# Designing a minibinder for UDP-N-acetylmuramoylalanyl-D-glutamate--2,6-diaminopimelate ligase

A surface that mixes acidic, basic and nonpolar side chains poses a chemical problem: a binder must cover the nonpolar patches while giving partners to the polar groups it takes away from water. Such a site occurs on this alphaproteobacterial ligase, an enzyme of peptidoglycan synthesis, and our binder is a helical protein of 63 residues. All structures and binding effects described here are predicted by computation, not measured in a laboratory.

Target sequence: MERAVVLPNGASAYVDYAHTPDALARLLASLRPHARGKLVVVFGAGGDRDRGKRPLMAQEAARGADVAIITDDNPRTENAAAIRAEVRTGAPDALEIGGRRQAIAEALSMLGPDDVLVVAGKGHEQGQIIGTEVHPFDDAAVLRELAGAQTSATSKQANPA

Starting binder: SNMSRSMRLYDEYIRKAFRANVRADAKLARLSKSDKRARRRVEAELDRELRRIDADYDRKMAQ

Predicted complex (target, then binder):
Amino acid sequence: MERAVVLPNGASAYVDYAHTPDALARLLASLRPHARGKLVVVFGAGGDRDRGKRPLMAQEAARGADVAIITDDNPRTENAAAIRAEVRTGAPDALEIGGRRQAIAEALSMLGPDDVLVVAGKGHEQGQIIGTEVHPFDDAAVLRELAGAQTSATSKQANPA
Amino acid sequence: SNMSRSMRLYDEYIRKAFRANVRADAKLARLSKSDKRARRRVEAELDRELRRIDADYDRKMAQ
Repeated sequence: MERAVVLPNGASAYVDYAHTPDALARLLASLRPHARGKLVVVFGAGGDRDRGKRPLMAQEAARGADVAIITDDNPRTENAAAIRAEVRTGAPDALEIGGRRQAIAEALSMLGPDDVLVVAGKGHEQGQIIGTEVHPFDDAAVLRELAGAQTSATSKQANPA
Repeated sequence: SNMSRSMRLYDEYIRKAFRANVRADAKLARLSKSDKRARRRVEAELDRELRRIDADYDRKMAQ
């Protein structure tokens, strides 16, 4: 796991490679002692892969985290919403946000000072596979960008003309 | 950093899993997409390797 950013309020956000039920369970168990507040996980399942494990991934996420957000990983040739629906059968109360950037933004917006976020599934991957195309996407870069935008917006508001 | 033992064991586990997947992806990239037998063989090898990595992690966590 890699700590991608520490928010101004002290919350920490991580990225990790975990993309199986057992890996998610182990990831969340290792992070839990370091989250004095909420532990939030953003995750998704890949298309054309591991279909039978989709509900189990959600079950482990809901068991190990206080908030689970189901989003897209690499949908590949499958319908992204259908993948998320299969994942959600294991955690019906989880949040579901299809756009991965939007899911990360929502997760960041809910973090208090003692909270921990982990964005799981991609680790250091720099792409998202949609159909046959690879779109640039780096979880850590998105986290740093969105956290920096919050800092810039706060500074702008606190510094009236 | 002052990572806990469980975090260090998790990081060891996930790095091994990542590298196993990278090696399998490299093998698959050299294969024709239509060569289903060879692709299944690479996937079976990866599955066996990941099971060994899982067992090693469980053993170390039990210590």

Initially, the binder's first helix lies against target M1, D16, Y17 and a helical stretch from A23 to H34, while its second helix meets target R26. Each step applies replacements to the best design so far and is judged against it.

## Y10E and I14T

Together, Y10E and I14T are expected to hurt binding greatly, and neither is kept. Binder Y10 rests against target M1, D16, R26, L27 and S30 and hydrogen-bonds to D16, while binder I14 lies on target Y17 and A18. The variant cannot be placed reliably. Plausibly, both replacements remove nonpolar surface, and the glutamate is repelled by target D16.

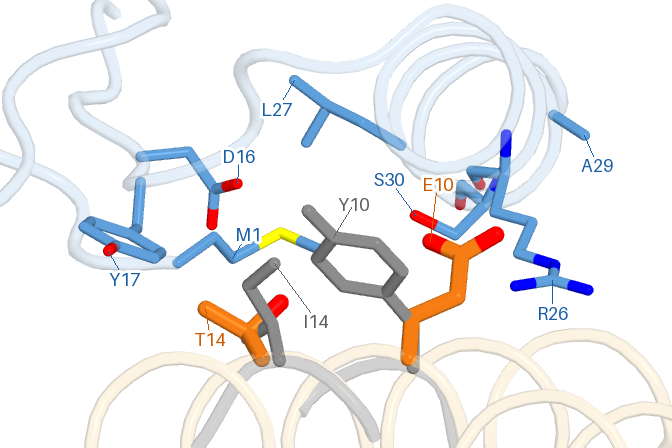
Y10E and I14T, overlaid on the earlier pose near target D16, Y17 and L27, with old side chains gray, new ones orange and target residues blue. In every panel, a dashed line is a polar contact in that particular model; the text goes by what most predictions agree on, which may be fewer bonds.

## S4G and Y57F

With S4G and Y57F, the design is a much poorer predicted binder, so the start stands. In the first helix, glycine gives up serine's glancing contact with target H34. In the second, phenylalanine still lies against target R26. Elsewhere, binder Y13 and D54 lose their polar bonds to R26, although binder D25 gains a salt bridge to target R49. Glycine may loosen the helix, or the tyrosine hydroxyl may matter.

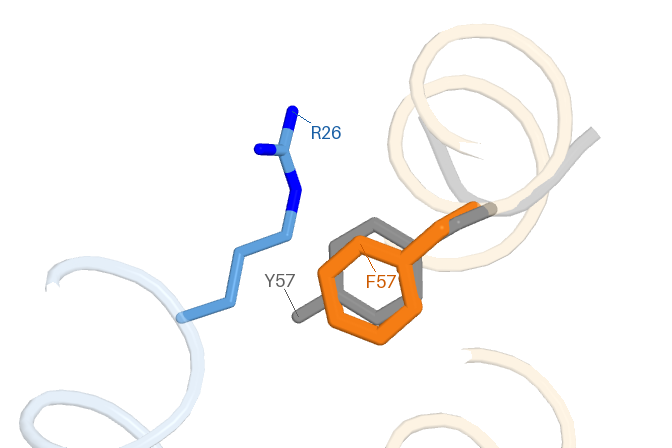
Y57F beside target R26.

## M7L and F18Y

M7L and F18Y are expected to help, and both are carried forward. Like methionine, leucine sits against target M1, S30 and H34, and the ring at binder position 18 stays on target Y17. These unchanged contacts do not explain the gain, though leucine's lower flexibility could reduce the cost of settling into place.

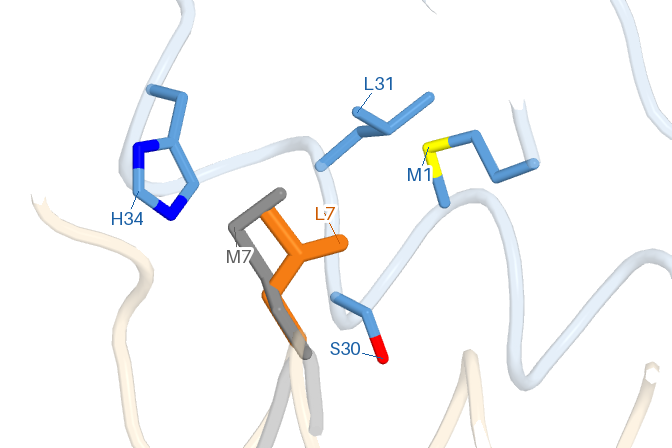
M7L among target M1, S30, L31 and H34.

## Y10H and N21F

Combining Y10H with N21F gives a far poorer predicted binder, which is discarded. Histidine keeps the hydrogen bond to target D16 and still touches M1 and L27, but no longer lies against R26 or S30. Binder position 21, farther along the first helix, moves from target Y17 to H19 and T20. Contacts elsewhere are both gained and lost. The smaller ring may fill tyrosine's space inadequately, though N21F could share the blame.

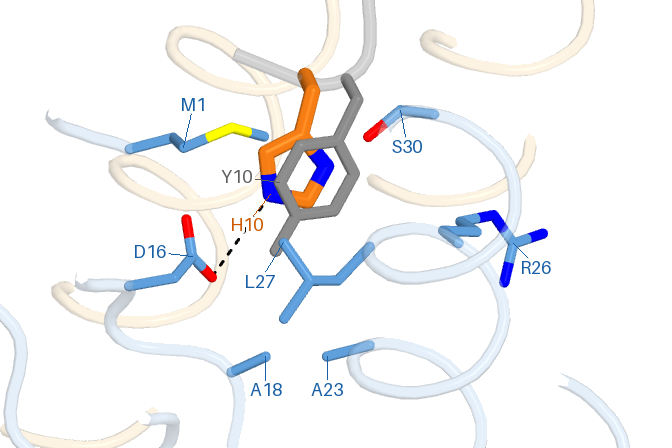
Y10H among target M1, D16, R26, L27 and S30.

## Y13D and Y57F

The pair Y13D and Y57F is expected to hurt severely and is dropped. Both binder tyrosines lie against target R26, and Y13 also touches A23. No dependable pose emerges for the variant. Aspartate might seem a natural partner for arginine, but it probably cannot replace a broad ring resting along that side chain.

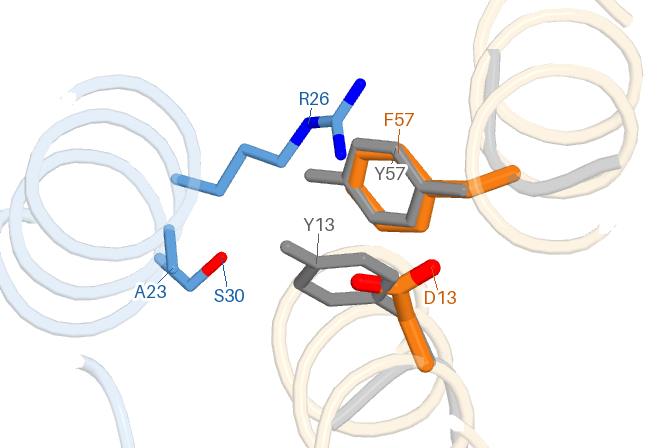
Y13D and Y57F, overlaid on the earlier pose near target A23, R26 and S30.

## Y13E, I14P and D54N

Introducing Y13E, I14P and D54N makes a much poorer predicted binder, and none is retained. Beforehand, binder Y13 covers target A23 and R26, I14 touches target Y17, and D54 forms a salt bridge with target R26. Afterward the pose is uncertain. Proline is a likely culprit because it breaks backbone hydrogen bonding within a helix, but its effect is not isolated.

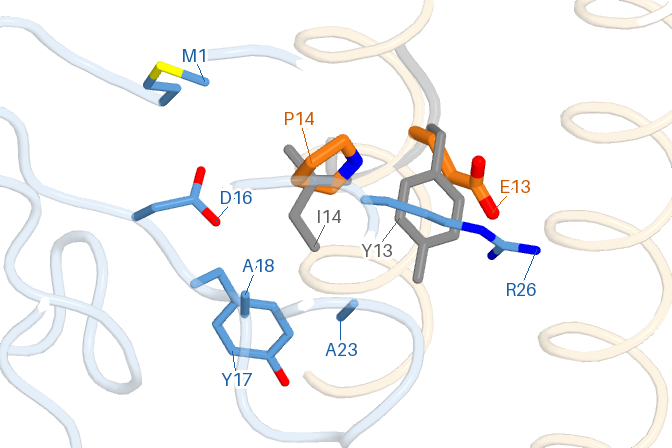
I14P and Y13E, overlaid on the earlier pose near target Y17, A23 and R26.

## L7F, Y10F and Y57F

L7F, Y10F and Y57F together are expected to hurt badly, leaving the best design so far unchanged. The model finds no convincing placement. Binder F10 lacks the hydroxyl needed to bond to target D16, F7 may crowd the space by target M1 and H34, and F57 removes a hydroxyl near target R26. Even conservative-looking replacements can be costly in combination.

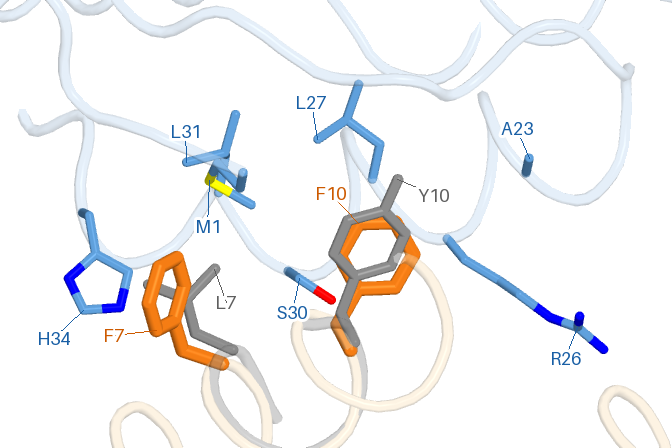
Y10F and L7F, overlaid on the earlier pose near target M1, L27, S30 and H34.

## N2S, D11Y and Y18Q

A poorer predicted binder results from N2S, D11Y and Y18Q, so they are set aside. Binder position 2 only grazes target H34 in either form. Binder Y11 leans on target M1, replacing aspartate's hydrogen bond to its backbone, and binder Q18 still meets target Y17 but without a ring. Losing either the bond or the aromatic surface could explain the decline.

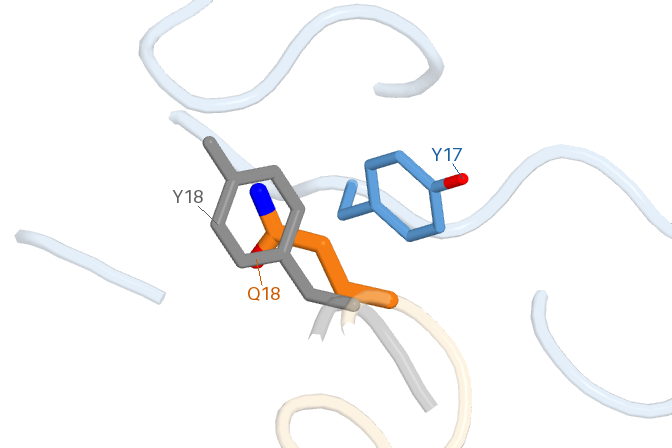
Y18Q beside target Y17.

## M3A, K33L and D54N

M3A, K33L and D54N are expected to help, and all three join the best design so far. Alanine gives up a marginal contact with target H34. In the binder's loop, L33 reaches target D48, where lysine had no stable contact. Binder N54 surrenders the salt bridge to target R26 but rests against it and hydrogen-bonds to target D22. A neutral amide may suit this position because it can bond to that acid without being repelled.

Elsewhere, binder Y18 and N21 gain hydrogen bonds to target E125 and H19, respectively. Binder L7 leaves target S30, and Y13 loses its bond to target R26, which therefore seems dispensable. No single replacement can claim the credit.

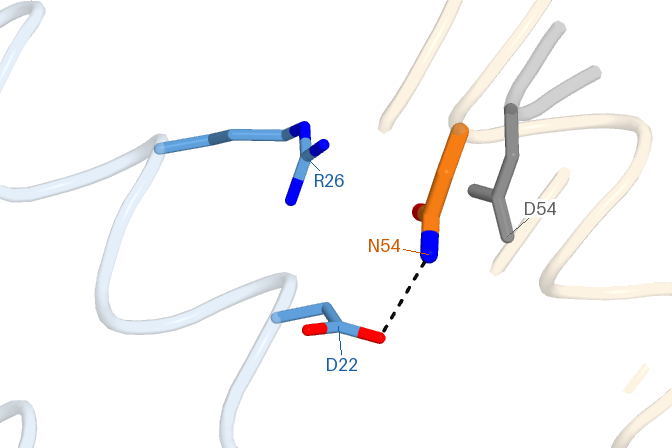
D54N beside target D22 and R26.

## S34G and D58L

Predicted binding is hurt greatly by S34G and D58L, and both are rejected. Binder S34, in the loop, has no lasting target contact, whereas D58, in the second helix, forms a salt bridge with target R26. The variant has no trustworthy pose. With position 54 already neutral, leucine may deprive the arginine of a needed countercharge, and glycine may also slacken the loop.

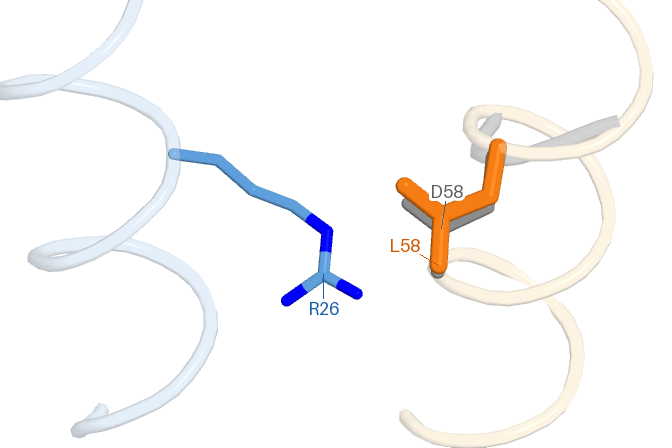
D58L, overlaid on the earlier pose beside target R26.

## N21S and L46N

N21S and L46N yield a better predicted binder and are adopted. Binder S21 preserves the hydrogen bond to target H19 without asparagine's packing against it. Binder position 46, in the second helix, has no persistent target contact before or after. A compact polar group may fit more easily beside the histidine, but the contacts leave the gain unexplained.

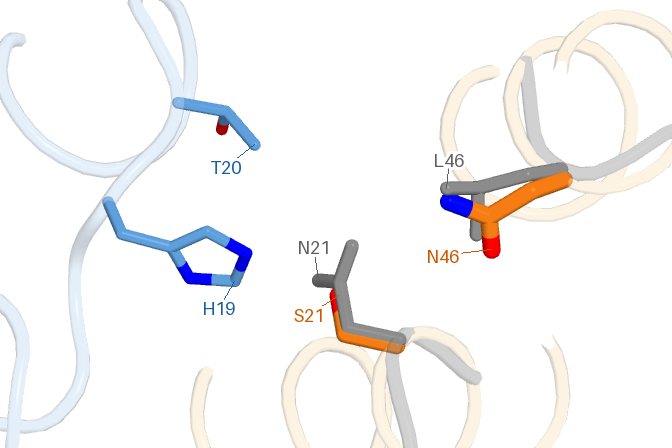
N21S and L46N, shown with target H19 and T20.

## L7S, I14F and D47E

The set L7S, I14F and D47E is expected to hurt considerably and is not kept. Its pose is unreliable. Serine removes the nonpolar bulk that meets target M1 and H34, while phenylalanine may be too large against target Y17 and A18. Glutamate keeps the charge of binder D47 but lengthens a side chain that pairs with target K53 close to the acidic D50.

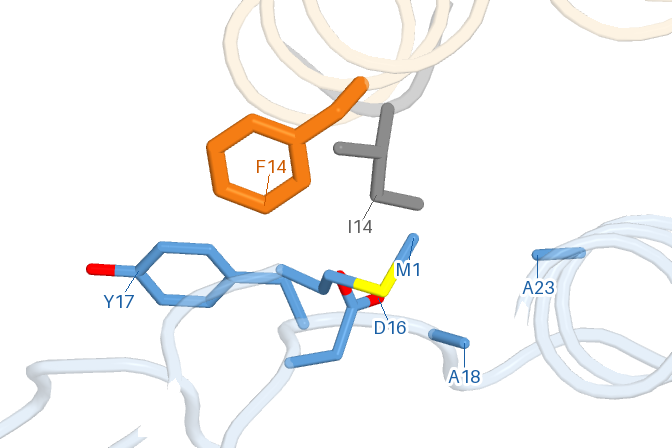
I14F near target D16, Y17 and A18.

## Y10D and Y18K

With Y10D and Y18K, we obtain a far poorer predicted binder and keep neither. No credible pose remains. Aspartate replaces the ring at binder position 10 with a charge likely to repel target D16. Lysine could in principle pair with target E125, but it sacrifices the ring that binder Y18 lays against that residue and target Y17.

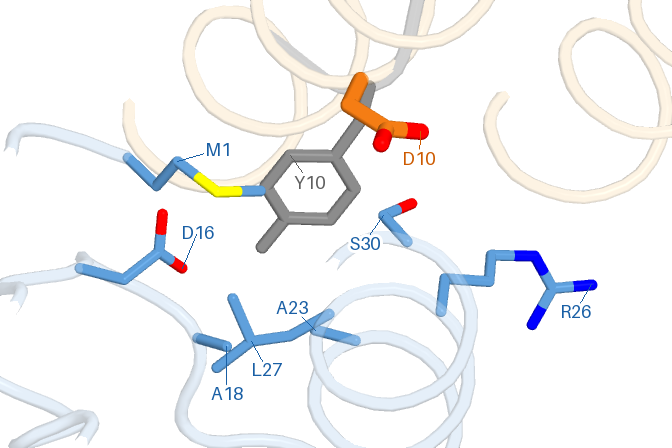
Y10D, overlaid on the earlier pose near target D16, R26 and L27.

## I14M and Y57F

I14M and Y57F are expected to hurt, so the best design so far stands. Methionine still touches target Y17 and A18, and phenylalanine still touches target R26. However, binder D11 now sits near the like-charged target D16, and binder Y18 no longer packs against target E125, suggesting a subtly altered fit. Every variant containing Y57F has fared worse, but none tests it alone.

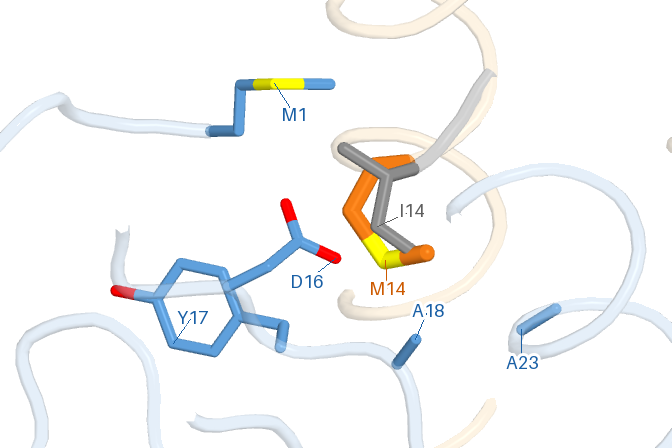
I14M near target D16, Y17 and A18.

## S21L and D25Y

S21L with D25Y produces a much poorer predicted binder and is discarded. Leucine loses the hydrogen bond to target H19 and only brushes H19 and T20. Tyrosine lies on target R49 but cannot reproduce binder D25's salt bridges to R49 and R76. The pose shifts, and binder L28, L33 and R39 lose contacts with target D48 or R49. The original polar groups probably help hold this end in position.

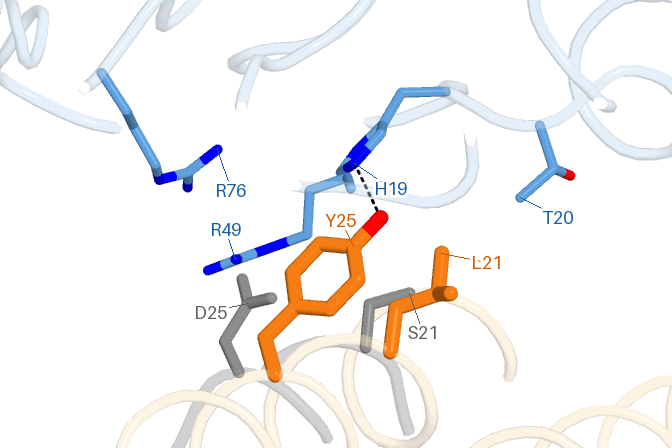
D25Y and S21L near target H19, T20, R49 and R76.

## L7T and E43A

L7T and E43A are expected to hurt substantially and are left out. Threonine loses leucine's contacts with target M1 and H34. Alanine, in the second helix, touches target R49 but gives up glutamate's hydrogen bond to the backbone of target D50. Binder Y13 and S21 gain hydrogen bonds, while the Y18 bond to target E125 and the S21 bond to target H19 disappear. Removing a like charge near D50 apparently does not offset these losses.

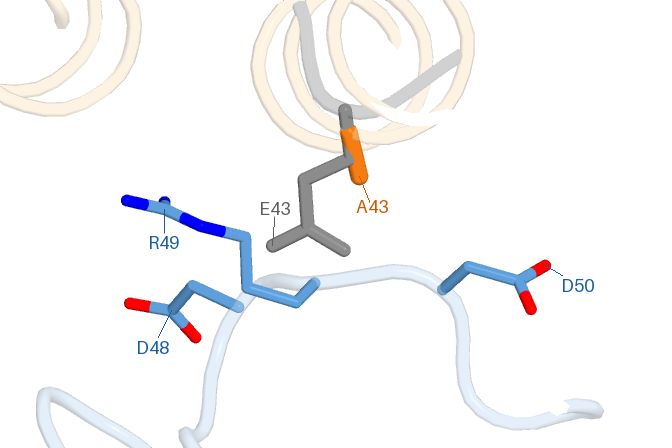
E43A beside target D48, R49 and D50, with the old binder overlaid on the new pose.

## The resulting design

The best design overall carries M3A, M7L, F18Y, N21S, K33L, L46N and D54N. It is a far better predicted binder than the start, and its interface is modelled with confidence.

Final binder: SNASRSLRLYDEYIRKAYRASVRADAKLARLSLSDKRARRRVEAENDRELRRINADYDRKMAQ

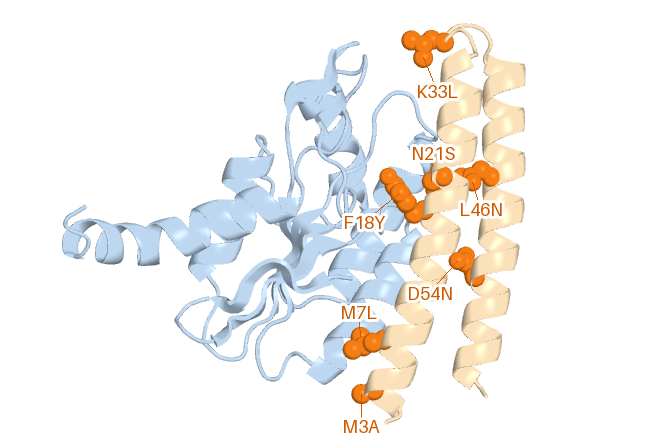
The final complex, with the target pale blue, the binder pale orange and side chains that differ from the start as orange spheres.

## What this target wants

Because replacements were tested in groups, preferences at single positions are inferences. Along the binder's first helix, the predictions favor leucine at 7 against target M1 and H34, isoleucine at 14 against target Y17 and A18, and tyrosines at 10, 13 and 18. Binder Y10 appears central, combining broad packing with a bond to target D16, and Y18 similarly serves target Y17 and E125.

Around target R26 and D22, they favor a neutral amide at binder position 54, tyrosine at 57 and an acid at 58. Near the target's loops, they favor a small hydrogen-bonding residue at 21 for H19, an acid at 25 for R49 and R76, and leucine at 33 against D48 and T77. Binder D11 and E43 bond to the target's backbone, and D47 pairs with target K53.

The predictions argue against trading the interface tyrosines for charged or smaller residues, putting polar groups at 7, adding bulk at 21, removing the acids at 25 and 58, and placing glycine or proline in the first helix.